The starting design was a 113-residue nanobody set against a largely helical face of an MGMT family protein from Verrucomicrobiae.

Target sequence: MAAAGSEASERLRAEVLRLVALIPEGRFTTYGSIAFRLKVNPRRVAWFLARLSPEEAGVLPWHRVVAAEGRISRGMDPALRAEQQELLEAEGLEIDGKGFVLDPDRHFHAIRS

Starting nanobody: QVQLQESGGGLVQPGGSLRLSCAASGTISNIRLMGWYRQAPGKERELVASITWRDRTYYAESVEGRFTISRDNVKNTLYLQMNSLKPEDTAMYYCRDVGSGSWGQGTQVTVSS

Here is the predicted structure of the unmutated complex.
């Protein structure tokens, strides 16, 4: 029997992934923006994205979710950070030496209700 | 749940080589990012090398050019080839599935003349 918390967690995961799937190419949003929309802690959003399967990561634009101010999260493994940067750069974004997306307001995707 | 078991550690002279193995079992289809960490006495555990499911790799500066991380998807095994070993490489080495946070129990590497 699945506990009520388990079902709620599955629904939350699905909502996170749905919002991520809507982020357009060439844009990014933040863990905080998704978290605010879903009324959860940003660490919870990061938790779900860290646990994507390889198949999910291959089709879901997880790379378009970054930390505040357009920064590739320092909490991510360096190999994954490099991968995220490459994917963002392939979409036309520029990333500075500190991991920040340049012109972040131009590239930001606001989470709509 | 992912279970991890390291092997291949031992005592080796400076300049020698060792190959560490980490056998993964359980829910391994969800493994997206694996890494090798080490902890020397009195020091914090540090990331040595990591590899993503797209084979993007990271190496700590102290081991780059001497260590090679790889994986065998048929055997579900992560490897760390350690060449040109130095006394400073002496540590307990741990395999990790970064997404789940699971750790192996570690294998000791001792480099001593």

Residues are numbered sequentially along each chain, without an antibody numbering scheme. All structures and outcomes here were computed, and none was checked by experiment.

The nanobody spanned two stretches of the target. On the first, Arg32 of its CDR1 loop hydrogen-bonded to the backbone of target Leu49, Trp53 of CDR2 lay against target Pro54, Ala57 and Gly58, and the backbone of Gly99 in CDR3 bonded to target Arg51.

On the second, binder Leu33 rested on target Asp77 and Leu80, while binder Leu47 and Tyr58 met target Pro78. CDR2 supplied the polar links: Ser50 and Thr52 hydrogen-bonded to target Asp77 and Glu83, respectively, and Arg54 and Arg56 formed salt bridges with target Glu83 and Glu86. Each mutant was built on and compared with the baseline, the best design up to that point.

## Mutant 1: R32L

R32L in CDR1 ranked lower than the starting design. Arginine had bonded to the backbone of target Leu49 and leaned on Leu52 and Ala57. Leucine, shorter and without a side-chain donor, only grazed that patch, and binder Trp53 traded target Gly58 for Trp62. The starting design remained the baseline.

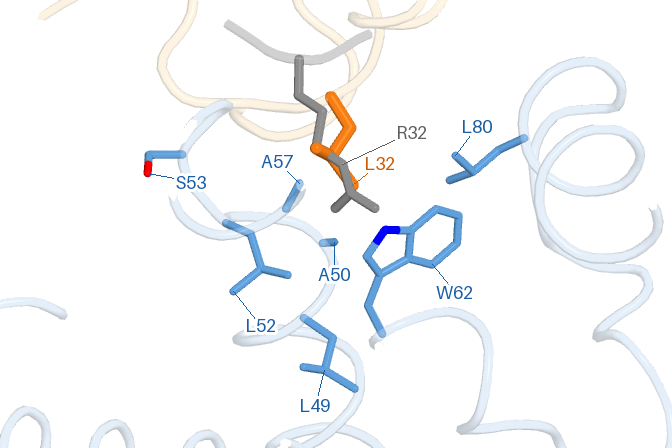
R32L near target Leu49, Leu52 and Ala57, with the old side chain gray, the new one orange and target residues blue. In every panel, a dashed line is a polar contact in that particular model; some don't hold up in repeat predictions, and the text doesn't count them.

## Mutant 2: S50K

With S50K, predicted affinity fell sharply. Binder Ser50 had hydrogen-bonded to target Asp77, and lysine might seem a natural partner for that acid, but the mutant could not be placed reliably on the target. The long side chain may have lacked room.

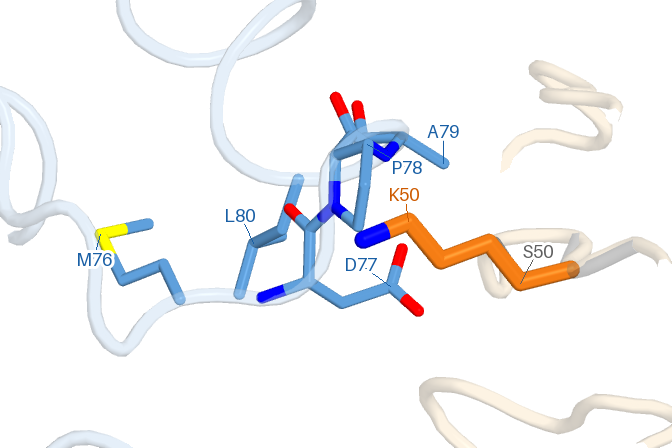
S50K laid onto the earlier design's pose, with target Met76 through Leu80.

## Mutant 3: L33Q

The L33Q mutant was predicted to bind far worse. Binder Leu33 had sat against target Asp77 and Leu80, whereas glutamine gave no trustworthy arrangement of the complex. A polar amide was plausibly a poor neighbour for the target's hydrophobic leucine.

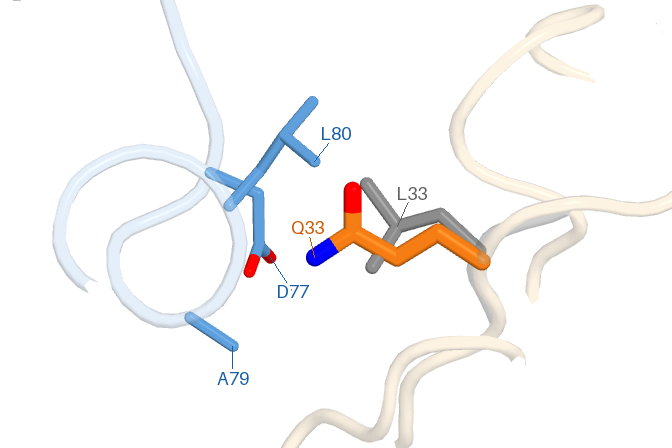
L33Q with target Asp77, Ala79 and Leu80.

## Mutant 4: L33V

L33V ranked higher and became the baseline. Valine kept leucine's contacts with target Asp77 and Leu80, while binder Trp53 lost touch with target Gly58. The contacts did not explain the gain, though a smaller side chain that stayed nonpolar may have fitted more comfortably. All later mutants carried Val33.

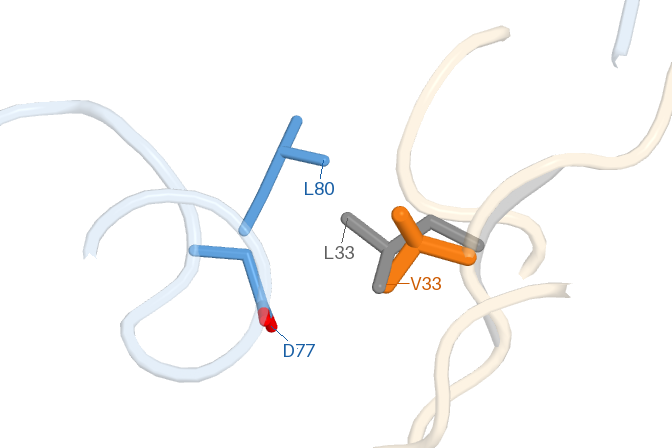
L33V beside target Asp77 and Leu80.

## Mutant 5: R54L

The predicted effect of R54L in CDR2 was strongly negative. The salt bridge to target Glu83 vanished, and the uncharged leucine found no lasting partner. The nanobody also shifted: its Val33 and Ser50 left target Asp77, which bonded to binder Tyr37 instead. The charge pair probably helped hold the original orientation.

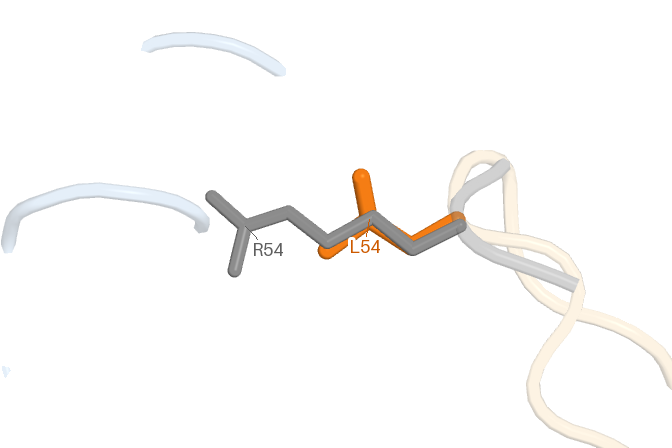
R54L, with the old binder laid onto the new pose.

## Mutant 6: S29T

S29T left predicted affinity essentially unchanged and was not kept. At this CDR1 position, serine and threonine alike only brushed target Ser53 and Pro54, so the extra methyl group seemingly had little to act on.

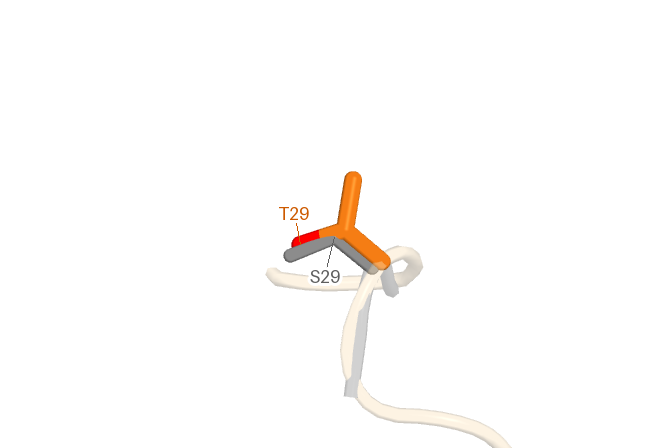
S29T in the binder's CDR1.

## Mutant 7: G99S

G99S in CDR3 ranked far below the baseline. Glycine's backbone bond to target Arg51 gave way to a bond from serine to target Glu83 as the nanobody moved. Binder Tyr37 and Arg96 engaged target Asp77 in place of binder Val33 and Ser50, and binder Arg32 lost its bond to target Leu49. The new polar contacts apparently could not repay those losses.

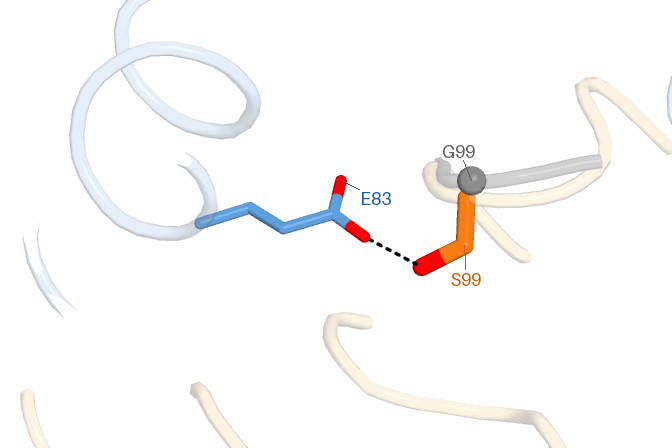
G99S and target Glu83, with the old binder laid onto the new pose.

## Mutant 8: S50D

Predicted affinity fell steeply with S50D. Where a hydroxyl had bonded to target Asp77, a second negative charge now sat close to the acid and probably repelled it. Binder Arg32 gained contacts with target Trp62 and Leu80, without rescuing the mutant. Neither charge had proved a substitute for the small, neutral serine.

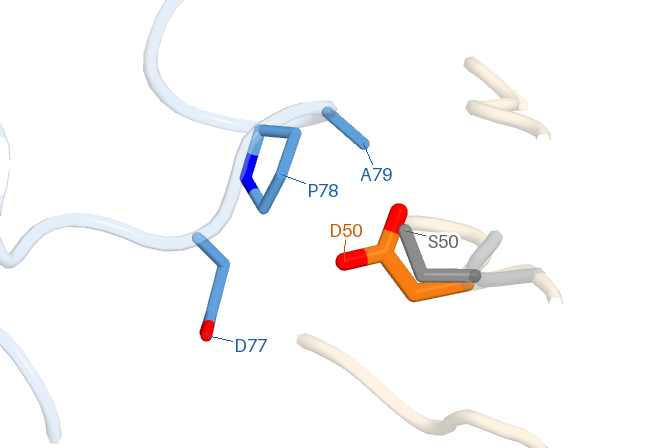
S50D beside target Asp77, Pro78 and Ala79.

## Mutant 9: T52Y

The T52Y mutant was predicted to bind much worse. Binder Thr52 had nestled against target Ala79 and Leu80 while bonding to Glu83. Tyrosine still touched target Glu83 but bonded to the backbone of Ala79 instead. The nanobody moved, perhaps to accommodate the ring, breaking the bonds from its Arg32 and Ser50 to target Leu49 and Asp77.

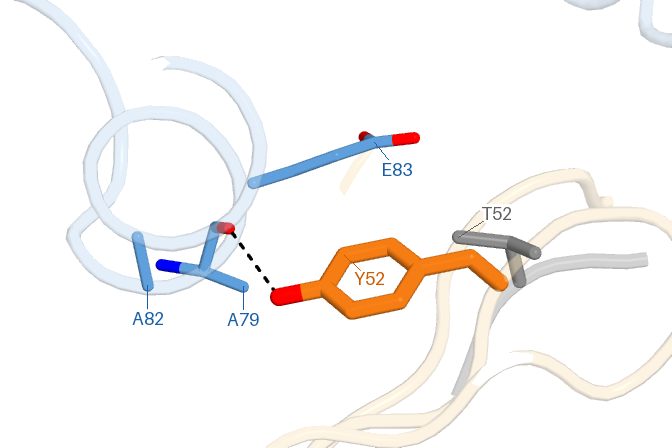
T52Y with target Ala79, Ala82 and Glu83, the old binder laid onto the new pose.

## Mutant 10: V98T

V98T in CDR3 had a negative predicted effect. Both side chains made only glancing contact with target Asp77, so the contacts offered no explanation. Since the two are similar in shape, the added polarity may have been responsible.

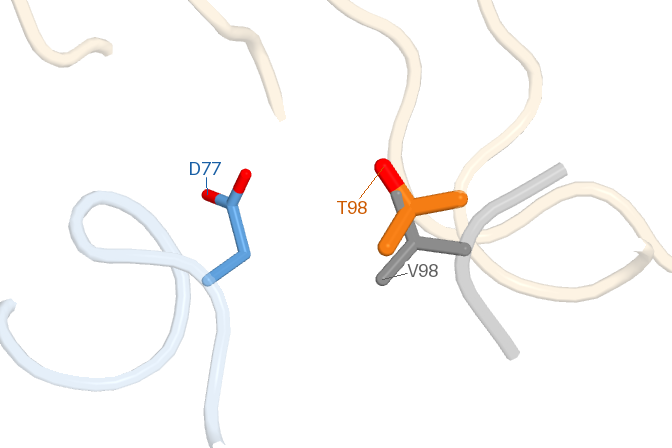
V98T near target Asp77.

## Mutant 11: T52P

T52P ranked far lower. No dependable pose emerged to compare with threonine's contacts on target Ala79, Leu80 and Glu83. Proline lacks a hydroxyl and restricts the backbone, so it may have both removed the bond to the glutamate and distorted CDR2.

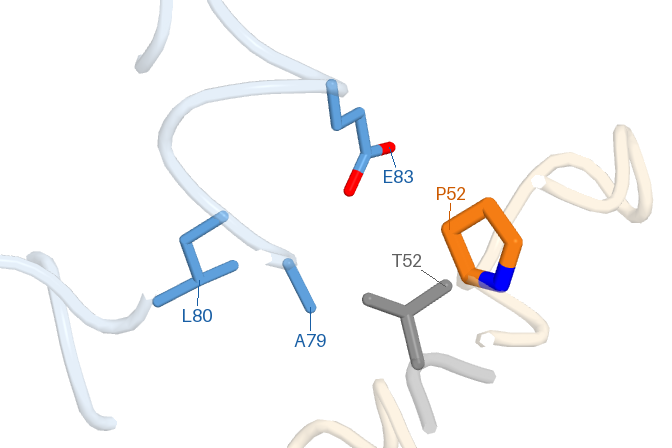
T52P with target Ala79, Leu80 and Glu83.

## Mutant 12: R54K

With R54K, predicted affinity fell. Lysine preserved the positive charge but not the salt bridge to target Glu83, and binder Thr52 also lost its bond to that glutamate and its contact with target Leu80. The site seemed to need more than charge, perhaps arginine's reach and its broad, hydrogen-bonding guanidinium group.

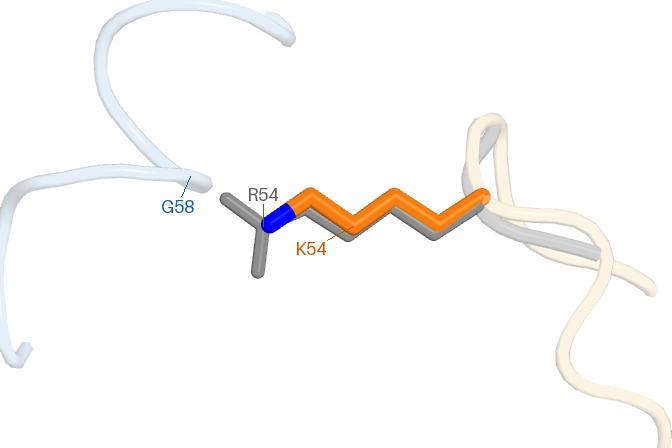
R54K and target Gly58, with the old binder laid onto the new pose.

## Mutant 13: T57V

T57V ranked about level with the baseline and was not adopted. Although flanked by interface residues in CDR2, this position scarcely reached target Ala79 with either side chain, suggesting that its hydroxyl contributed little.

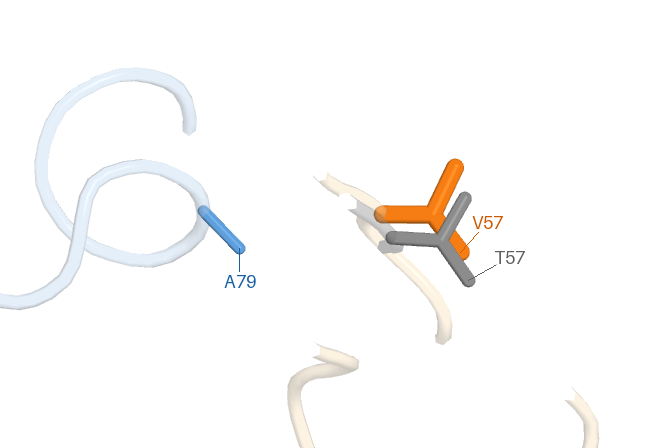
T57V near target Ala79.

## Mutant 14: S29H

The predicted effect of S29H was neutral, and the baseline stood. Histidine, like serine, only skimmed target Ser53 and Pro54. Tolerance of a ring as well as threonine fitted a position on the rim of the interface.

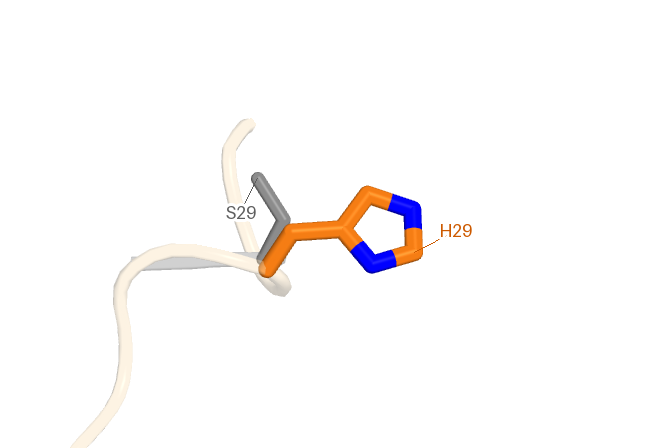
S29H in the binder's CDR1.

## Mutant 15: G99M

G99M made predicted affinity fall a long way. Glycine had bonded through its backbone to target Arg51, but methionine yielded no convincing placement. Since serine had also fared badly, CDR3 may have needed a close approach or a backbone conformation that glycine most easily allows.

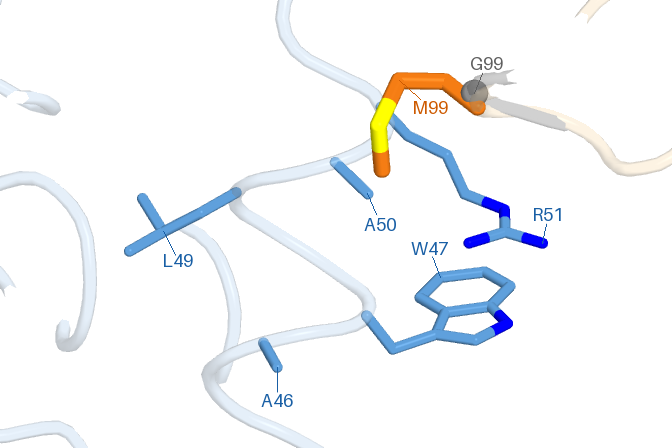
G99M laid onto the earlier design's pose, near target Trp47, Ala50 and Arg51.

## Mutant 16: R32L

R32L, now alongside Val33, was predicted to bind better and became the baseline. Leucine gave up arginine's bond to target Leu49 but kept nonpolar contact with target Leu52 and Pro54. Binder Asn30 newly settled against target Arg51 and Leu52, hydrogen-bonding to the Arg51 backbone, while binder Thr52 lost contact with target Leu80.

The same mutation had ranked lower beside Leu33, the only difference between the two backgrounds. The smaller neighbour may have let CDR1 settle so that Asn30 made up for the lost bond.

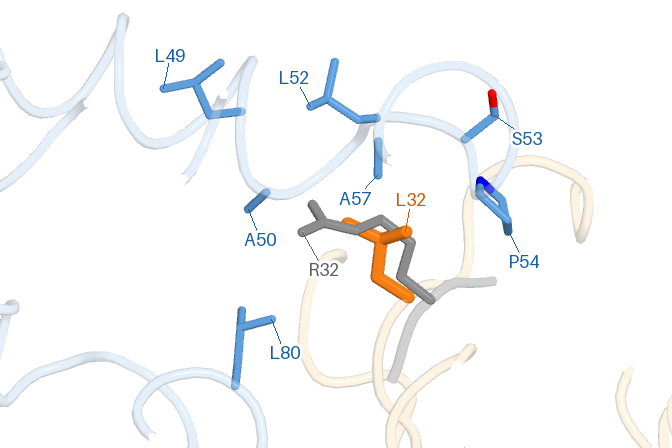
R32L with target Leu49, Leu52, Pro54 and Ala57.

## Mutant 17: Y58L

Y58L in CDR2 ranked far below the new baseline. Leucine still lay on target Pro78 and Ala79, although binder Arg56 lost its contact with that alanine. Aromatic rings often stack well on proline, and a branched side chain may have matched this surface poorly.

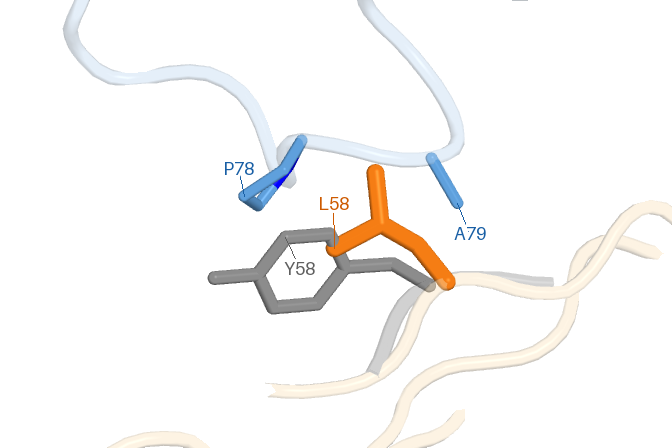
Y58L beside target Pro78 and Ala79.

## Mutant 18: Y58S

The Y58S mutant was predicted to bind worse. Serine also retained contact with target Pro78 and Ala79, so the contacts alone did not explain the drop. Both replacements suggested a preference for tyrosine's ring, but serine cost less than leucine, arguing against a simple rule of size or hydrophobicity.

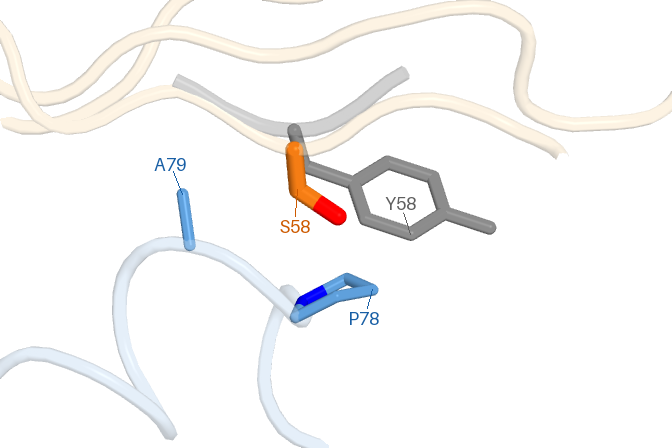
Y58S beside target Pro78 and Ala79.

## The final design

The best design was mutant 16, carrying L33V and R32L. It ranked far higher than the start, and its interface was predicted with confidence.

Final nanobody: QVQLQESGGGLVQPGGSLRLSCAASGTISNILVMGWYRQAPGKERELVASITWRDRTYYAESVEGRFTISRDNVKNTLYLQMNSLKPEDTAMYYCRDVGSGSWGQGTQVTVSS

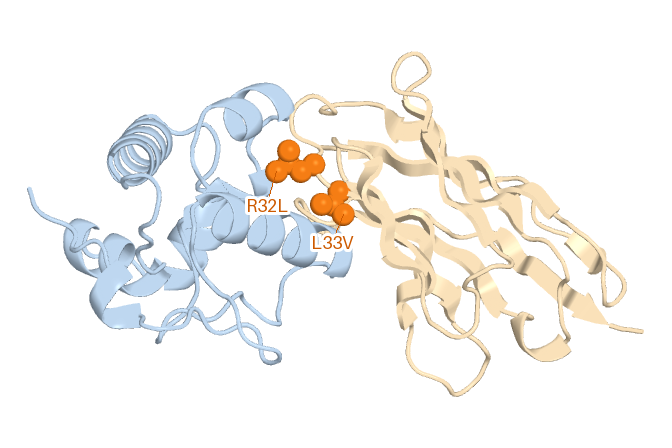
The final complex, with the target pale blue, the binder pale orange, and the side chains changed by R32L and L33V as orange spheres.

## What this target wanted

Against the target's acidic stretch, the predictions favored closely matched polar side chains in CDR2: a small, neutral serine at 50 for target Asp77, and a compact threonine at 52 and an arginine at 54 for target Glu83. Tyrosine was preferred at binder position 58, over target Pro78 and Ala79. Binder Arg56, paired with target Glu86, also belonged to the interface, as did binder Trp53 and Leu47, though none of these was varied.

In CDR1, the predictions favored valine at 33 against target Asp77 and Leu80 and, once that was present, leucine at 32 against target Leu52 and Pro54. Binder Asn30, Gly99 and Ser100 held target Arg51 through hydrogen bonds involving backbone atoms. Binder positions 29 and 57 were indifferent to the changes tried.

The predictions disfavored a charge at binder position 50, a bulky ring or proline at 52, added polarity at 33 or 98, and every tested replacement of Arg54, Tyr58 or Gly99. They also showed that a mutation disfavored in one background could be worth retesting after its neighbour had changed.